Redesigning a nanobody against an Acinetobacter phasin domain-containing protein

The target is a phasin domain-containing protein from Acinetobacter: MSNIKFTQNAIVGLAGFVLNNYGHIKETINEGIELTKKSVSNVRLTTSAIYSLLTATAEAMQSIENEGVLKGLEKKKAVLDYISKEYVETKAEIKAIWSNWLTTVSWFIDQLIAMLNSGRSVLRMYAG

The starting nanobody, numbered sequentially rather than by an antibody scheme, is: EVQLVESGGGLVQAGGSLRLSCVASGITDDLDAMAWYRQPPGNERDWVATIFKDSIYYADSVKGRFTVSRDNAKNTLYLQMNSLEPEDTATYYCWDNYRSIWGQGTLVTVSS

All structures and binding effects here are model predictions, and experiments might show something different.

1. What does F52→K do in the nanobody's CDR2? The variant is predicted to bind far worse. F52 rests against the target's S84, W98 and L102, whereas the lysine version has no reliable bound structure. A flexible, charged side chain is probably a poor match for this largely hydrophobic patch, and F52 stays.

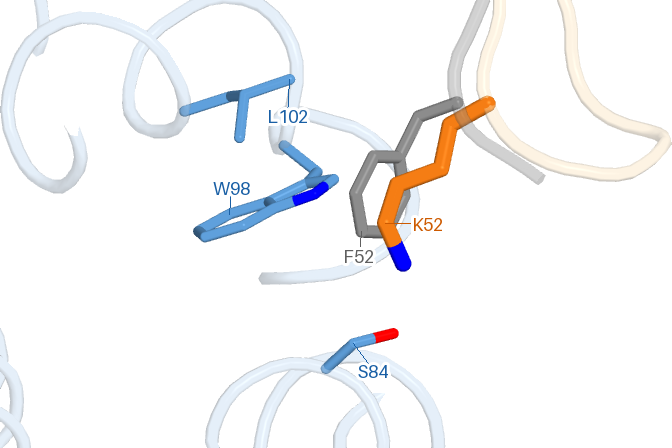
F52→K laid onto the parent's pose, with the old side chain gray, the new one orange, and target residues S84, W98 and L102 blue. Only one of the repeated predictions is pictured each time, with dashes for its possible hydrogen bonds; only those that persist from model to model count as bonds in the text.

2. How does Y98→E fare in CDR3? The modelled interaction gets much weaker. The nanobody's Y98 lies against target K77 and L80 and hydrogen-bonds to D81; with glutamate, no convincing complex emerges. Losing the ring and bringing a negative charge near D81 could both contribute.

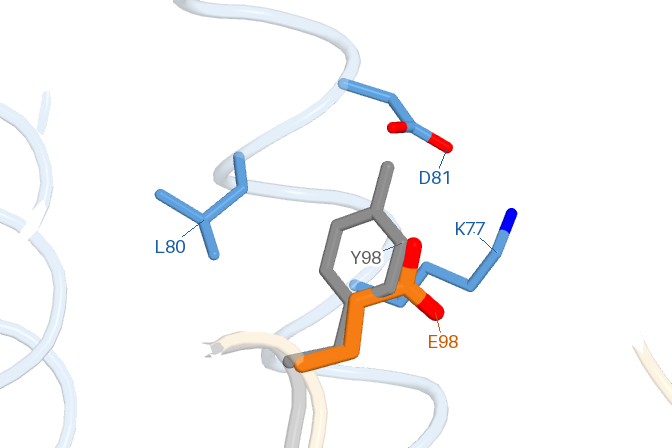
Y98→E overlaid on the parent's pose, beside target K77, L80 and D81.

3. What about a larger ring, with F52→W? This variant is predicted to bind better and becomes the parent. Tryptophan keeps the contacts with target S84, W98 and L102, reaches L80 and D81, and hydrogen-bonds to S84. Its broader surface and ring NH plausibly suit a hydrophobic patch with a polar edge. Elsewhere, the nanobody's W47 and T50 gain contacts, while its N97 loses a backbone hydrogen bond to target K76.

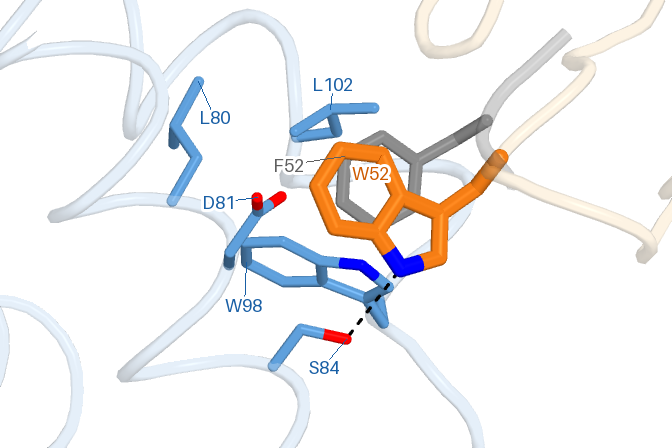
F52→W among target residues L80, D81, S84, W98 and L102.

4. How does Y98→E behave in this new parent? It is predicted to be highly damaging here too. Tyrosine covers target K77 and L80, and its replacement leaves the binding mode uncertain. Any attraction between glutamate and K77 apparently cannot make up for the ring.

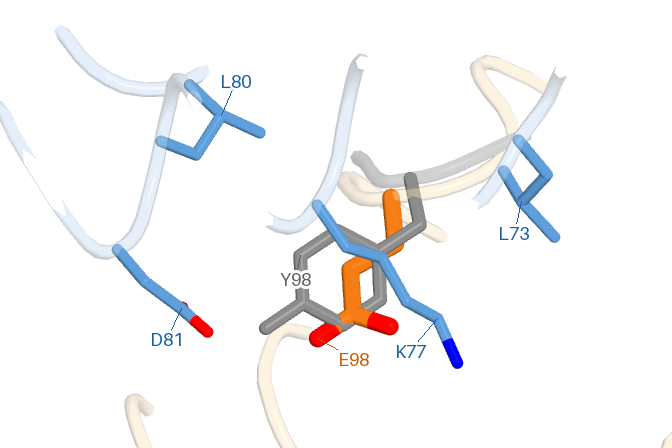
Y98→E placed on the parent's pose, with target L73, K77, L80 and D81.

5. What happens with W52→G? Predicted binding is far worse. Glycine has no side chain to span target L80, D81, S84, W98 and L102 or to hydrogen-bond to S84, and the variant cannot be placed with confidence. This suggests that the ring anchors CDR2.

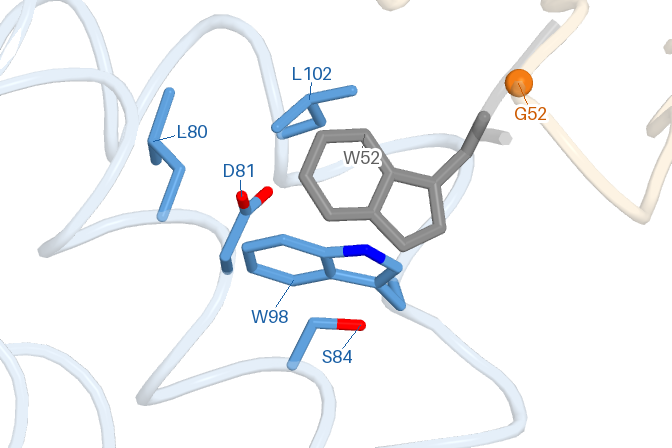
W52→G superimposed on the parent's pose, near target L80, D81, S84, W98 and L102.

6. What is the effect of A33→L in CDR1? It is predicted to be strongly deleterious. A33 only grazes target L102, and the leucine variant yields no dependable complex. There may be too little room for a larger side chain: a light contact need not mean an empty pocket.

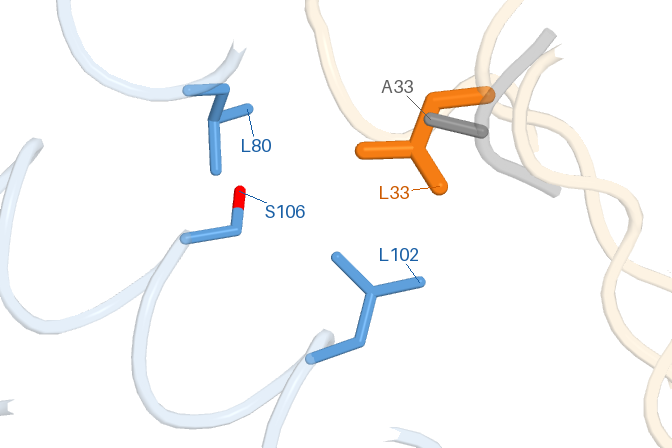
A33→L with target residues L80, L102 and S106.

7. How does W95→S, at the base of CDR3, turn out? The modelled interaction gets stronger, and the substitution is carried forward. W95 presses against target T103 and hydrogen-bonds to it, while serine hardly reaches it. The nanobody's N97 also loses a hydrogen bond to the T103 backbone. These losses do not explain the gain, though removing bulk might let the loop settle more comfortably.

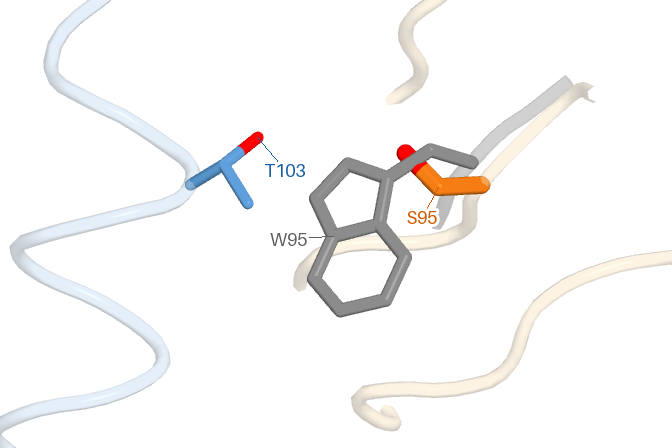
W95→S next to target T103.

8. What does a branched side chain do in CDR2, with W52→V? The variant is predicted to bind far worse. Valine still touches target S84 but gives up the hydrogen bond to it and the packing against L80, W98 and L102. New contacts from nanobody W47 and T50 to target S99 do not compensate. Position 52 seems to need the reach of an aromatic ring as well as hydrophobicity.

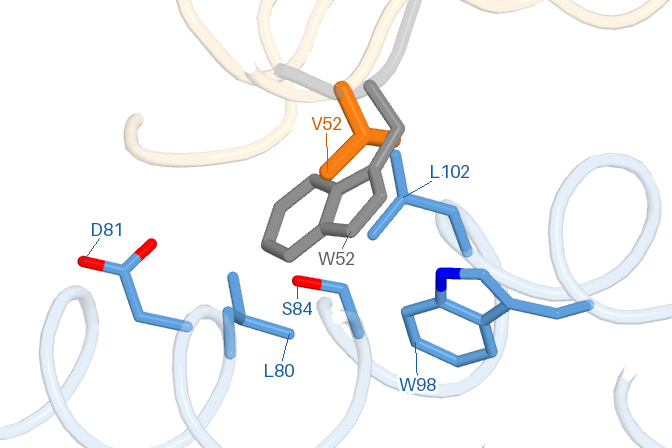
W52→V amid target L80, D81, S84, W98 and L102.

9. What comes of N97→S in CDR3? It is predicted to be neutral, and the parent keeps asparagine. Serine no longer packs against target T103, but it preserves the hydrogen bond to that residue, the contact with L102 and the backbone hydrogen bond to S106. A small polar side chain appears sufficient.

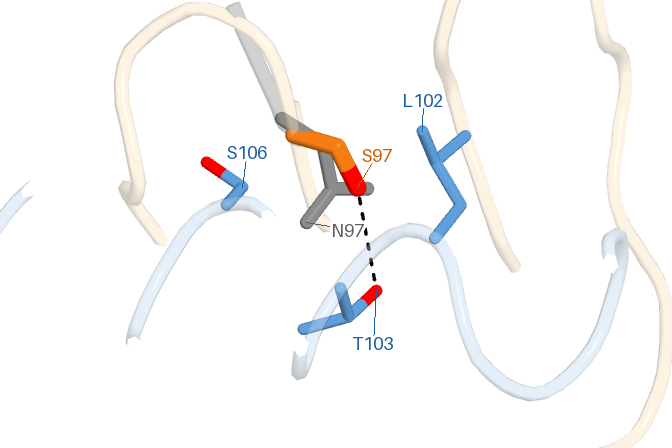
N97→S alongside target L102, T103 and S106.

10. And N97→L at the same position? The modelled interaction becomes much weaker. Leucine touches target L102, and its backbone hydrogen-bonds to K76 and S106, but both interactions with T103 disappear. The nanobody shifts, losing its D29 salt bridge to target K77 and its W47 contacts with target S39 and N100, although its Y98 gains a hydrogen bond to target D81. Since leucine is not much larger than asparagine, lost polarity is a likely cause.

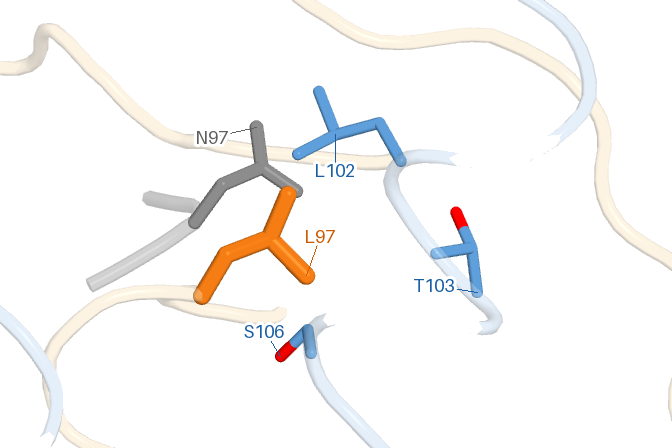
N97→L with target L102, T103 and S106.

11. How does CDR3 respond to R99→F? The variant is predicted to bind worse. Both side chains lean on target L73, and phenylalanine removes a positive charge close to target K77, which might have been expected to help. Nanobody T50 and Y98 gain contacts, while its Y37 stops packing against target T103. These mixed changes offer no clear explanation.

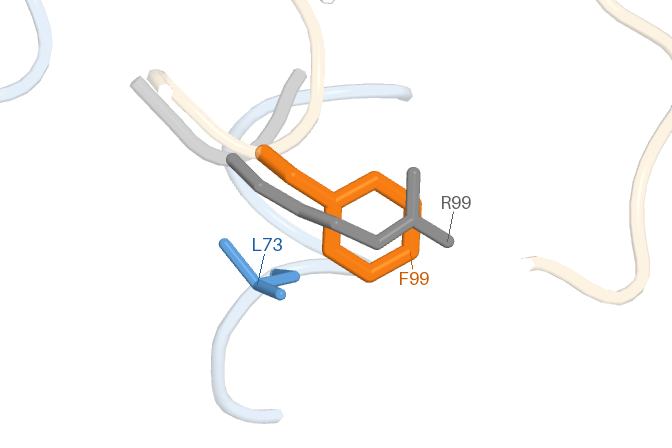
R99→F beside target L73.

12. What does an aromatic ring bring in N97→F? It is predicted to be severely damaging. Asparagine fits against target L102 and T103 and hydrogen-bonds to T103 and S106, whereas the variant has no trustworthy bound arrangement. Phenylalanine, like leucine, cannot make a side-chain hydrogen bond, and it may also crowd the site.

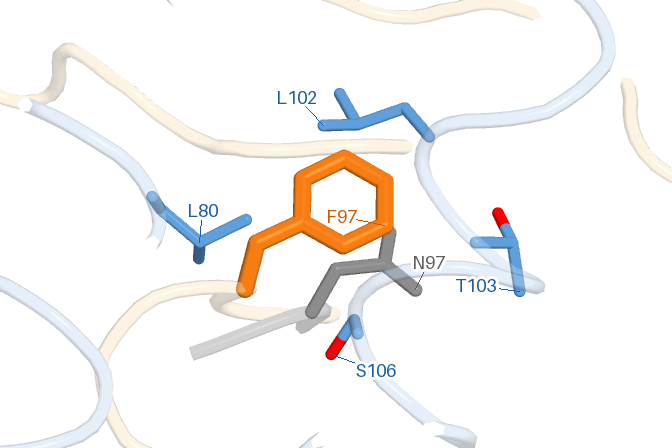
N97→F near target L80, L102, T103 and S106.

13. What follows from S100→D in CDR3? The nanobody is predicted to bind much worse. Its serine hydrogen-bonds to target K76, S106 and D110. Aspartate loses these bonds and puts a negative charge next to D110. A hydroxyl can both donate and accept hydrogen bonds, which probably suits this spot between opposite charges better than a carboxylate does.

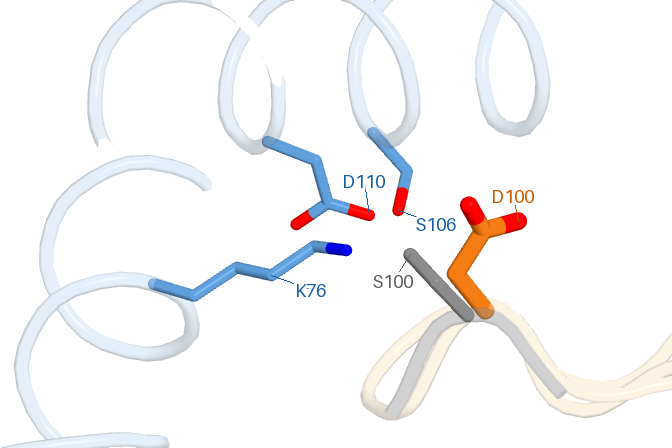
S100→D among target K76, S106 and D110.

14. Does D29→T in CDR1 change anything? It is predicted to be tolerated, with no clear gain, so D29 stays. Aspartate forms a salt bridge with target K77, while threonine makes no lasting contact. The nanobody's neighbouring D30 takes over the bridge, which likely cushions the loss.

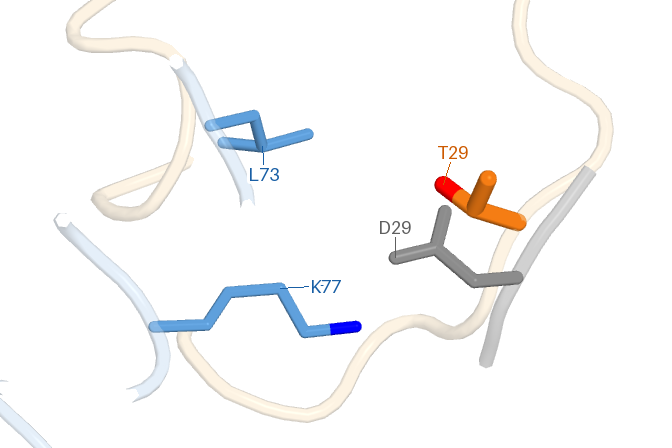
D29→T with target L73 and K77.

15. Where does Y57→G in CDR2 lead? It is predicted to be beneficial, and this variant becomes the parent. Tyrosine sits against target S99, which glycine only brushes. However, nanobody W47 now hydrogen-bonds to the S99 backbone and nanobody T50 packs against S99, while Y98 in CDR3 gains a hydrogen bond to target D81. Removing the ring may let its neighbours fit more closely.

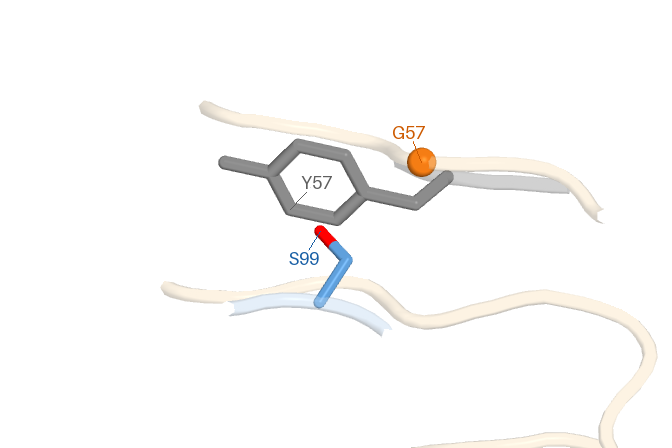
Y57→G next to target S99.

16. What does K53→Y do in CDR2? The modelled interaction gets weaker, so lysine is retained. Its salt bridge with target D81 gives way to a hydrogen bond and packing from tyrosine. Nanobody W47 also loses contact with target S39, and nanobody R99 comes near the similarly charged target K77. Charge pairing seems more valuable at D81 than added surface.

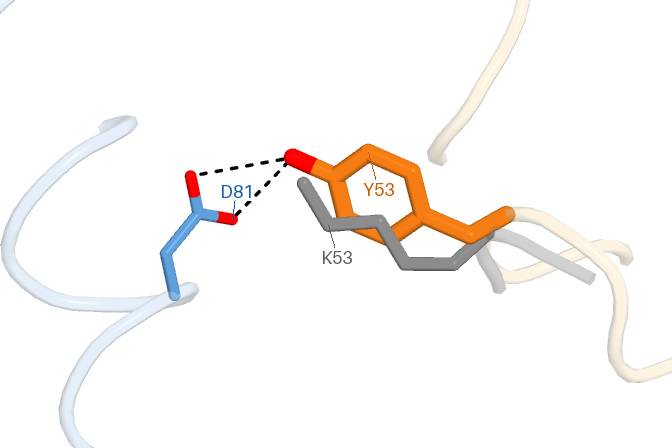
K53→Y beside target D81.

The best design carries F52→W + W95→S + Y57→G and is predicted to bind far better than the starting nanobody, with a confidently modelled interface: EVQLVESGGGLVQAGGSLRLSCVASGITDDLDAMAWYRQPPGNERDWVATIWKDSIGYADSVKGRFTVSRDNAKNTLYLQMNSLEPEDTATYYCSDNYRSIWGQGTLVTVSS

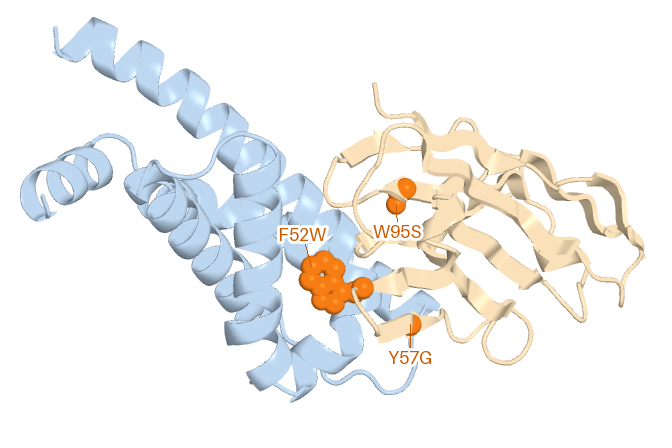
The final complex, with the target pale blue, the nanobody pale orange and the side chains that differ from the start as orange spheres.

What does this target want from a binder? The predictions favor two aromatic anchors on the nanobody: W52, covering target L80, S84, W98 and L102, and Y98, against target K77, L80 and D81. They favor small polar side chains in CDR3, with asparagine or serine at 97 to hydrogen-bond to target T103, and serine at 100 to link target K76, S106 and D110. They also favor K53 opposite target D81, an aspartate in CDR1 within reach of target K77, and arginine over phenylalanine at nanobody position 99.

At nanobody positions 57 and 95, small residues are predicted to do better than the original rings, despite touching the target less. In the final model, target S99 is held mainly by nanobody W47 and T50, and target T103 by nanobody Y37, N97 and W102, while framework D60 meets target S39, V40 and S41.

The predictions argue against small or charged side chains at nanobody position 52, acidic ones at 98 or 100, large hydrophobic ones at 33 or 97, and giving up the positive charge at 53.